# Reading a Nanobody Interface on the Gliding Motility Regulatory Protein

Target, the gliding motility regulatory protein from Oxalobacteraceae: MHTADVCTTQKAAEILGISVTSVQQLVEAGVIEAWKTKGGHRRIPLAAVEAYKGNPGQPGQDQRAARASRPAPSGRPPSILVIEDNPIERALYEKQIGSWDLQAGLRFCENGYQALMEIARDQPDILLADIIMEGIDGYEVIRTILADPLLADMHIAMLSSLTQEELEERGGVPPGVVFFAKPVNYDELRGYLRACCAGHARRNSLAA
Starting binder, a nanobody: EVQLVESGGGLVQAGGSLRLSCVASGINANLNFMAWYRQPPGNERDWVATIAGHLTGYADSVKGRFTVSRDNAKNTLYLQMNSLEPEDTATYYCWDVPNKIWGQGTLVTVSS

The predicted pose of the binder on its target:
Amino acid sequence: MHTADVCTTQKAAEILGISVTSVQQLVEAGVIEAWKTKGGHRRIPLAAVEAYKGNPGQPGQDQRAARASRPAPSGRPPSILVIEDNPIERALYEKQIGSWDLQAGLRFCENGYQALMEIARDQPDILLADIIMEGIDGYEVIRTILADPLLADMHIAMLSSLTQEELEERGGVPPGVVFFAKPVNYDELRGYLRACCAGHARRNSLAA
Amino acid sequence: EVQLVESGGGLVQAGGSLRLSCVASGINANLNFMAWYRQPPGNERDWVATIAGHLTGYADSVKGRFTVSRDNAKNTLYLQMNSLEPEDTATYYCWDVPNKIWGQGTLVTVSS
Repeated sequence: MHTADVCTTQKAAEILGISVTSVQQLVEAGVIEAWKTKGGHRRIPLAAVEAYKGNPGQPGQDQRAARASRPAPSGRPPSILVIEDNPIERALYEKQIGSWDLQAGLRFCENGYQALMEIARDQPDILLADIIMEGIDGYEVIRTILADPLLADMHIAMLSSLTQEELEERGGVPPGVVFFAKPVNYDELRGYLRACCAGHARRNSLAA
Repeated sequence: EVQLVESGGGLVQAGGSLRLSCVASGINANLNFMAWYRQPPGNERDWVATIAGHLTGYADSVKGRFTVSRDNAKNTLYLQMNSLEPEDTATYYCWDVPNKIWGQGTLVTVSS
């Protein structure tokens, strides 16, 4: 009877140093394995908790492949760059987006300085940017990209916990930029990313 | 076609300063999104600094010592390098991000 080393959501939260709500989100997304008892309480294997603790933002082997840095893409497969400083949110994006079979490269930046480095090294086809970041203003990064005609084909989405009304008070969503309120509606994000990737594939096949 | 020409490199003692220039020319040359890289002898090119619109970003190893700027009227990108250290020895390149064009490089040697 040694296969039942499990814990509650509350104990997992204590071990990980995060909120119970965050553990529940990770479990619901499949980042951390769990099941429910007859009484409706979740049970989480201690091994799954310890595996996540050792690699926050990289839950298991699946996340590593999706997070791999892309050198200079040839322009054939689309590349997606996500700017997100919260490691739990990065893990959620990687799991969800990775499951959609977009055949796209997926990279993450933890802050605006990394974003400037990654964009300068290898510009993405699709940028998903949290606009509230330490150090570098996400609005200014987006406006800089939009002002350059050579970057006009980049698809840009803003992600924020601000309401649309609050965003309008700060200057609004620039023309040609899509907005996703947090918590992100993953069905809408999937539709957006599929459309971007399909358009990229069509342009590559029709390039004349 | 865009061309980038770096200048201002040379030999300097540790603790000294240099200012590098990168002059952009050609149709569609602009300096809105530019970067500086450096290649130490026998090594890969490393990111140094980026300027994008009014935003700047720096590698940790140069933060506080190096400043990137530009003069759009002269189509010139600058890298001001202060408090130079021997590990700053490298060939320095400017990089035009949207056009994907490298300059030819300028050698900086910092003696101990």

Every structure and every outcome below is computed, not measured at the bench. Residues are numbered sequentially along each chain shown.

## CDR2 over the target's helices

Q: The first variant carries two CDR2 mutations, A52L and T56I. In the starting design, the binder's Ala52 only grazes the target's Leu116 and Thr144, and Thr56 lightly meets Tyr113, Leu116 and Ile136. What happens when both side chains become larger and greasier?

A: The pair is predicted to be beneficial, so both mutations enter the working design. Leu52 now lies firmly against Leu116 and Thr144, while Ile56 still makes only light contact, with Tyr113 and Leu116. The pose shifts, Thr50 gains a hydrogen bond to the backbone of Leu116, and Pro98 loses its contact with Asp148. A likely reason is that leucine covers more of this apolar helix surface than alanine can, though the two mutations are not separated.

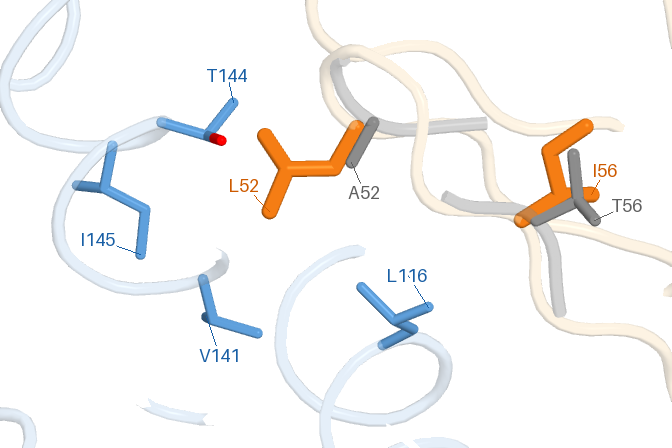
Close-up of A52L and T56I, with the old side chains gray, the new ones orange and the target's Leu116, Val141, Thr144 and Ile145 blue. These views use one predicted model apiece and draw its polar contacts as dashes; the text follows the consensus of the predictions, so the two can differ.

Q: The next variant joins CDR1 to CDR2 with F33N and G53L. The binder's Phe33 rests against the target's Ile119 and Leu151, and Gly53 lightly meets Thr144. Can a polar residue stand in for the phenylalanine while the glycine gains bulk?

A: The combination is predicted to be strongly deleterious, and the working design stays as it was. The model settles on no confident pose, so no new contacts can be read. Asparagine is probably a poor match for apolar Ile119 and Leu151, but the added bulk at position 53 could be equally to blame.

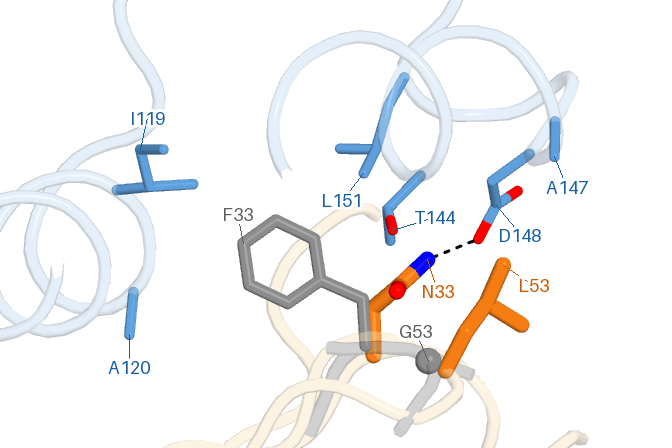
Close-up of F33N and G53L, with the target's Ile119, Ala120, Thr144, Ala147, Asp148 and Leu151.

Q: Now L52A comes with G53Y. The binder's Leu52 covers the target's Leu116 and Thr144, and Gly53 again only brushes Thr144. What if the large side chain moves one position along the loop?

A: This too is predicted to be deleterious, by a wide margin, and neither mutation is kept. Once more there is no reliable pose to inspect. Alanine offers less apolar surface than leucine, which may matter here, but the tyrosine arrives at the same time and the two effects cannot be told apart.

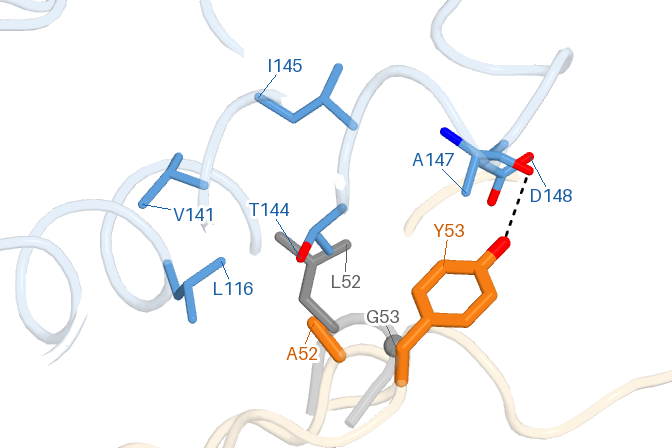
Close-up of L52A and G53Y, with the target's Leu116, Val141, Thr144, Ile145, Ala147 and Asp148.

## The far end of CDR3

Q: K100Y and I101L sit side by side in CDR3. The binder's Lys100 lies near the target's Arg76, a residue of like charge, and Ile101 has no steady contact with the target. Does replacing the lysine with an uncharged aromatic help?

A: No: the variant is predicted to be deleterious, and the working design keeps Lys100 and Ile101. Tyr100 rests against the target's Arg70, while Leu101 still touches nothing steadily. The pose shifts and the binder's His54 loses its contact with Glu140. The contacts at the mutated positions do not explain the result, since an unfavorable charge pairing has been removed.

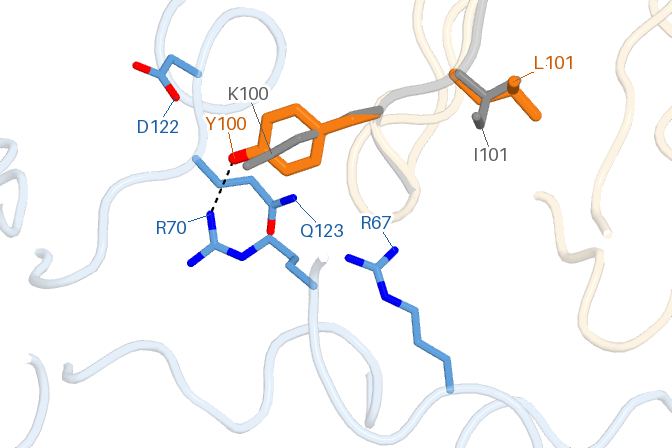
Close-up of K100Y and I101L, with the target's Arg67, Arg70, Asp122 and Gln123.

## CDR1 and CDR2 side by side

Q: F33N returns, this time with T50I. The binder's Phe33 contacts the target's Ile119 and Leu151. Thr50, in CDR2, hydrogen-bonds to the backbone of Leu116 and also touches the side chains of Leu116 and Ala120. What does trading polarity between the two loops do?

A: The exchange is predicted to be strongly deleterious and goes no further. Asn33 does find a hydrogen bond to the target's Asp148 and keeps Leu151, and Ile50 reaches Leu116, Met117 and Ala120. However, Ile119 loses its partner at position 33, and Leu52 and His54 lose contacts with Thr144 and Glu140. The new hydrogen bond probably does not repay the lost apolar contact, although T50I may share the blame.

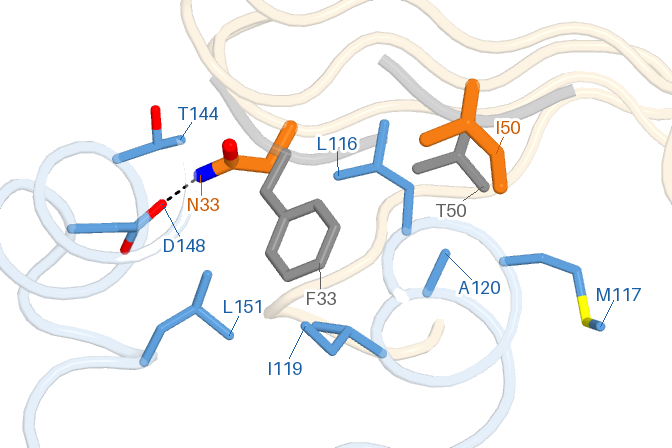
Close-up of F33N and T50I, with the target's Leu116, Met117, Ile119, Ala120, Thr144, Asp148 and Leu151.

Q: N32H in CDR1 is paired with G53Y in CDR2. The binder's Asn32 makes light contact with the target's Thr144 and Asp148, and Gly53 grazes Thr144. Could two larger rings grip this edge better?

A: They are predicted to be deleterious, again by a large margin, and the working design is unchanged. Tyr53 does settle against Thr144 and Asp148, but His32 has no steady contact, and His54 lets go of Glu140 as the pose shifts. Bulk at position 53 may disturb its neighbors, yet the contacts alone do not account for so large a drop.

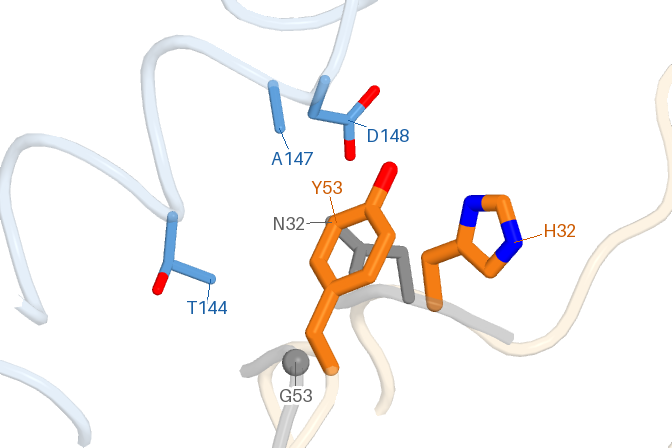
Close-up of G53Y and N32H, with the target's Thr144, Ala147 and Asp148.

## CDR1 and CDR3 around Ala120

Q: F33I and V97G both remove bulk. The binder's Phe33 touches the target's Ile119 and Leu151, and Val97, in CDR3, sits against Ala120. Does trimming both sides cost the interface?

A: The variant is predicted to be beneficial, and the working design now carries Ile33 and Gly97. Ile33 contacts Ala120 and Leu151, while Gly97 only skims Ala120 and Gln123. After a shift in pose, Leu52 reaches Ile119, Leu55 reaches Leu116, and Trp95 hydrogen-bonds to the backbone of Arg121, though Thr50 gives up its bond to the backbone of Leu116. Smaller but still apolar, isoleucine may let the loops sit better. How much each mutation contributes is unknown.

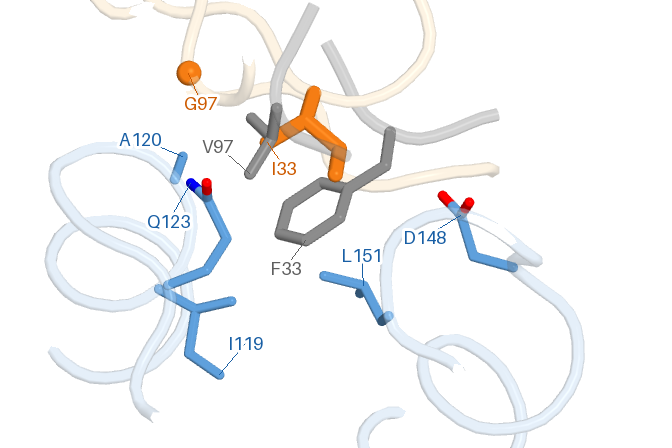
Close-up of F33I and V97G, with the target's Ile119, Ala120, Gln123, Asp148 and Leu151.

Q: G53A and G97P each replace a glycine. The binder's Gly53 lightly touches the target's Thr144, and Gly97 does the same with Ala120 and Gln123. Are these spots tolerant of a little more bulk?

A: Together the mutations are predicted to be strongly deleterious, and both glycines stay. Pro97 presses on Ala120, Ala53 lightly meets Glu140 and Thr144, and Tyr37 gains a hydrogen bond to the backbone of Arg121. Meanwhile Ile33, Leu52 and Leu55 lose contacts with Ala120, Ile119 and Leu116 respectively. The added size may push these apolar neighbors out of place.

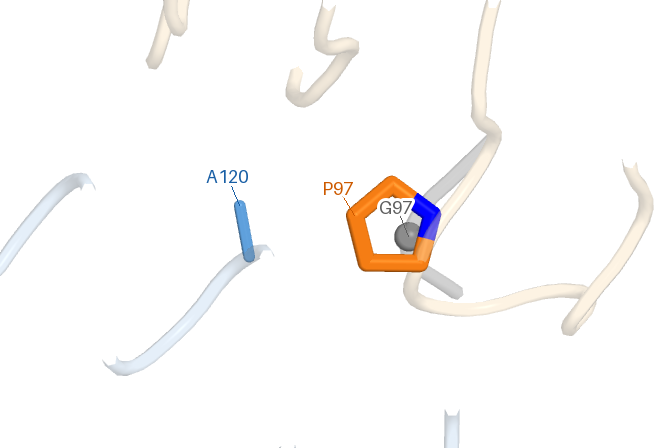
Close-up of G97P, with the target's Ala120.

Q: Two neighbors in CDR1 change at once, N32R and I33G. The binder's Asn32 lightly touches the target's Asp148, and Ile33 contacts Ala120 and Leu151. Can a long, charged side chain make up for an absent one?

A: The swap is predicted to be deleterious, with a large drop, and is not carried forward. Arg32 lies along Leu150, but Gly33 only grazes Ala120 and no longer meets Leu151. Pro98 also loses Leu150, and Lys100 loses a hydrogen bond to Gln123. Glycine has no side chain to cover the apolar patch, a probable part of the cost.

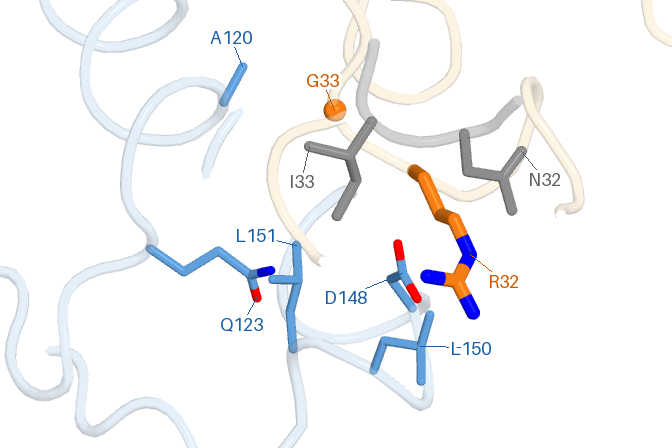
Close-up of I33G and N32R, with the target's Ala120, Gln123, Asp148, Leu150 and Leu151.

## CDR2 beside Tyr113 and Leu116

Q: M34A in CDR1 comes with G57A at the end of CDR2. The binder's Met34 lightly touches the target's Ala120, and Gly57 does likewise with Tyr113 and Leu116. What do two alanines bring?

A: They are predicted to be beneficial, and the working design takes up both. Ala57 now sits snugly against Tyr113 and Leu116, while Ala34 touches Ala120 as lightly as methionine did. The pose shifts: Asn28 gains Leu150 and Thr50 gains Met117, whereas Trp95 loses its bond to the backbone of Arg121 and Lys100 its salt bridge with Asp122. The small apolar side chain at position 57 plausibly helps, but M34A is not ruled out as a contributor.

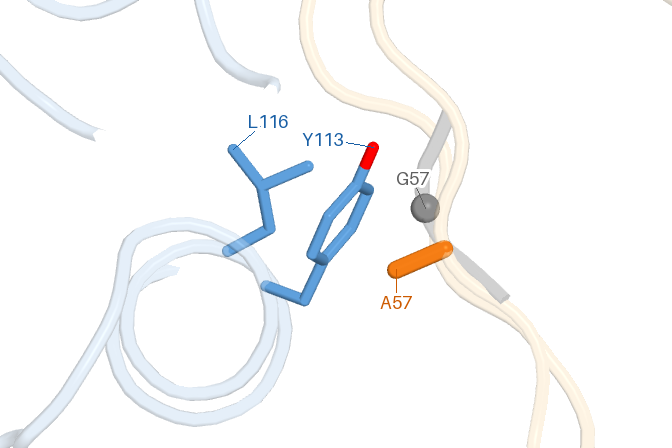
Close-up of G57A, with the target's Tyr113 and Leu116.

Q: L52Q meets G97L. The binder's Leu52 now spans the target's Leu116, Ile119, Val141 and Thr144, and the backbone of Gly97 hydrogen-bonds to Gln123. Will a polar side chain of similar length serve at position 52?

A: The pair is predicted to be strongly deleterious, and the working design is left alone. No trustworthy pose emerges, so the new contacts are unknown. Glutamine's polar end likely suits this largely apolar surface poorly, but leucine at position 97 may do harm of its own.

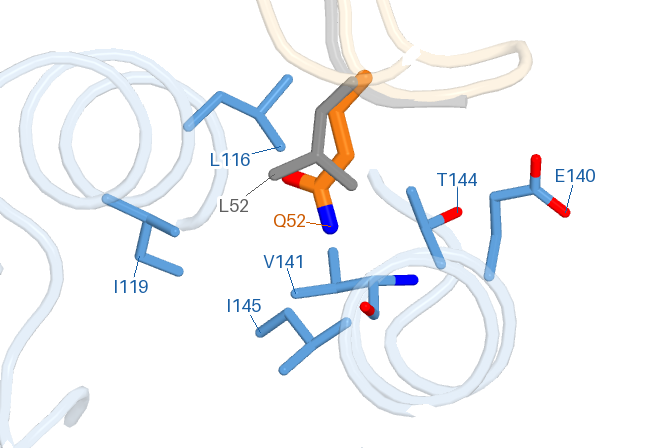
Close-up of L52Q, with the target's Leu116, Ile119, Glu140, Val141, Thr144 and Ile145.

Q: N28R in CDR1 and L55I in CDR2 come next. The binder's Asn28 rests on the target's Leu150, and Leu55 contacts Leu116 and Glu140. Is a change of charge, or of side-chain shape, tolerated?

A: The variant is predicted to be deleterious, and neither mutation is adopted. Arg28 still rests on Leu150, and Ile55 even adds Ile136 and Asp137 to its contacts. Elsewhere, Thr50 loses Met117 and Ala57 loses Leu116 as the pose shifts. Those losses may matter, but nothing at the mutated positions themselves explains the outcome.

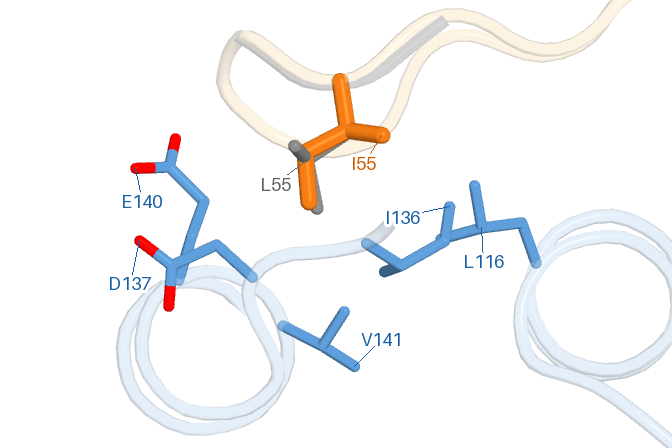
Close-up of L55I, with the target's Leu116, Ile136, Asp137, Glu140 and Val141.

## The CDR3 tip, with CDR1 and CDR2 alongside

Q: G97Y and P98T alter adjacent CDR3 residues. The backbone of the binder's Gly97 hydrogen-bonds to the target's Gln123, and Pro98 nestles against the loop residues Asp148, Leu150 and Leu151. What follows if the glycine gains a ring and the proline gives way to a polar residue?

A: A strongly deleterious effect is predicted, and the working design stands. The pose is too uncertain to yield contacts. Tyrosine is far larger than glycine and may not fit beside Ala120, while threonine is more polar than proline; which matters more is left open.

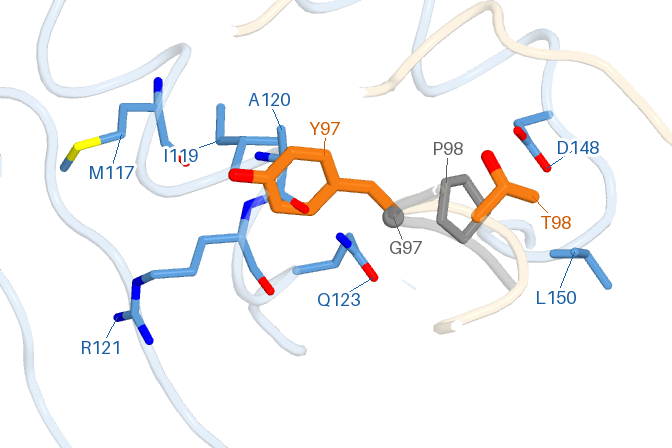
Close-up of G97Y and P98T, with the target's Met117, Ile119, Ala120, Arg121, Gln123, Asp148 and Leu150.

Q: A57G and G97V reverse two earlier mutations. The binder's Ala57 contacts the target's Tyr113 and Leu116, and the backbone of Gly97 bonds to Gln123. Does the present background still need them?

A: Undoing both is predicted to be deleterious, so Ala57 and Gly97 remain. Gly57 only skims Tyr113 and Leu116, and Val97 touches Ala120 and Gln123 without the backbone hydrogen bond. Thr50 regains its bond to the backbone of Leu116 and Leu55 adds Ile136 and Val141, but Asn28, Ile33 and Thr50 lose Leu150, Ala120 and Met117. Less apolar cover at position 57 is one likely factor among several.

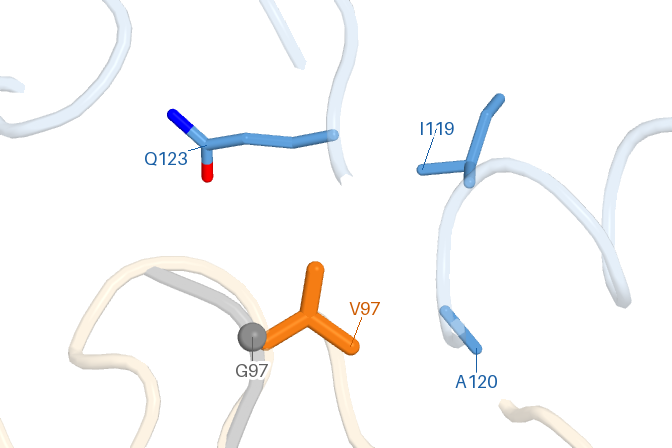
Close-up of G97V, with the target's Ile119, Ala120 and Gln123.

Q: N28L is combined with I56T. The binder's Asn28 rests on the target's Leu150, and Ile56 lightly meets Tyr113 and Leu116. Does it matter which of the two residues is the greasy one?

A: Apparently not: the variant is predicted to be neutral, and the working design is kept. Leu28 holds the same Leu150 contact and Thr56 the same light ones, despite a shift in pose. The unchanged contacts fit the flat result, though two small opposing effects could also cancel.

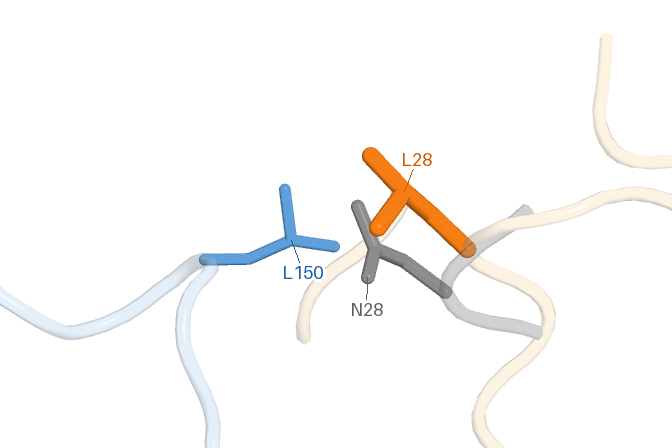
Close-up of N28L, with the target's Leu150.

Q: G97V appears again, now beside P98A. The binder's Gly97 holds Gln123 through its backbone, and Pro98 contacts Asp148, Leu150 and Leu151. Can alanine replace the proline?

A: The double mutation is predicted to be deleterious, and heavily so; it is not carried forward. Val97 moves onto Ile119 and Ala120 without the bond to Gln123, and Ala98 keeps Leu150 and Leu151 but loses Asp148. Ile33 also gives up Ala120. Alanine is smaller than proline and covers less, which may add to the cost of valine at position 97.

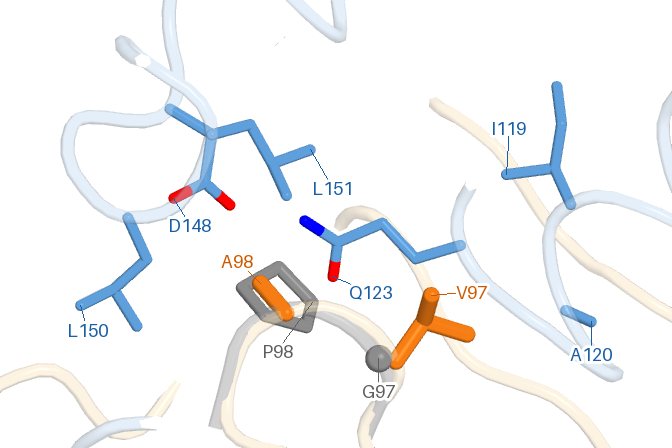
Close-up of P98A and G97V, with the target's Ile119, Ala120, Gln123, Asp148, Leu150 and Leu151.

## What this target wants from a binder

The best design is the one reached with M34A and G57A. It carries A52L, T56I, F33I, V97G, M34A and G57A, and is predicted to be far better than the starting design.

Final design: EVQLVESGGGLVQAGGSLRLSCVASGINANLNIAAWYRQPPGNERDWVATILGHLIAYADSVKGRFTVSRDNAKNTLYLQMNSLEPEDTATYYCWDGPNKIWGQGTLVTVSS

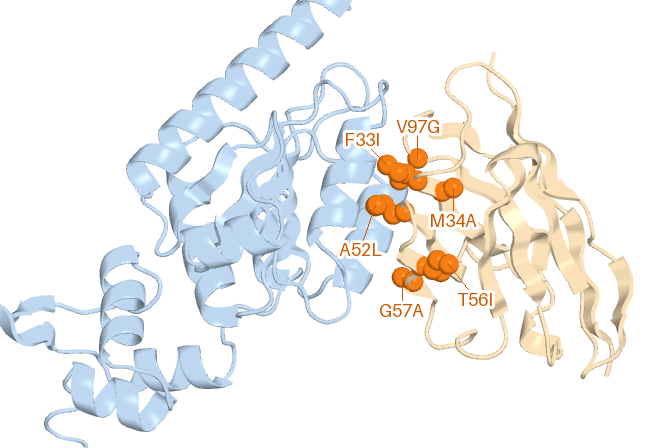
The whole final complex, with the target pale blue, the binder pale orange and the side chains that differ from the start shown as orange spheres.

The predictions favor an apolar CDR2 surface over the target's helices. Leucine at position 52 is the clearest case: alanine and glutamine there both accompany large losses. Alanine at position 57 looks better than glycine, and leucine at position 55 is worth keeping. Position 56 seems less demanding.

In CDR1, position 33 favors a medium-sized apolar side chain near Ala120 and Leu151; asparagine and glycine fare badly in company with other mutations. Asn32 is also best left alone, since histidine and arginine both appear in strongly deleterious pairs.

In CDR3, the predictions favor glycine at position 97, where its backbone can reach Gln123. Proline, leucine, tyrosine and valine all come with losses. Pro98 is worth holding against the loop at Asp148, Leu150 and Leu151.

Above all, avoid adding bulk at Gly53: alanine, leucine and tyrosine each coincide with a large predicted loss. Nearly all of these lessons come from paired mutations, so they are best treated as strong hints to be tested one position at a time.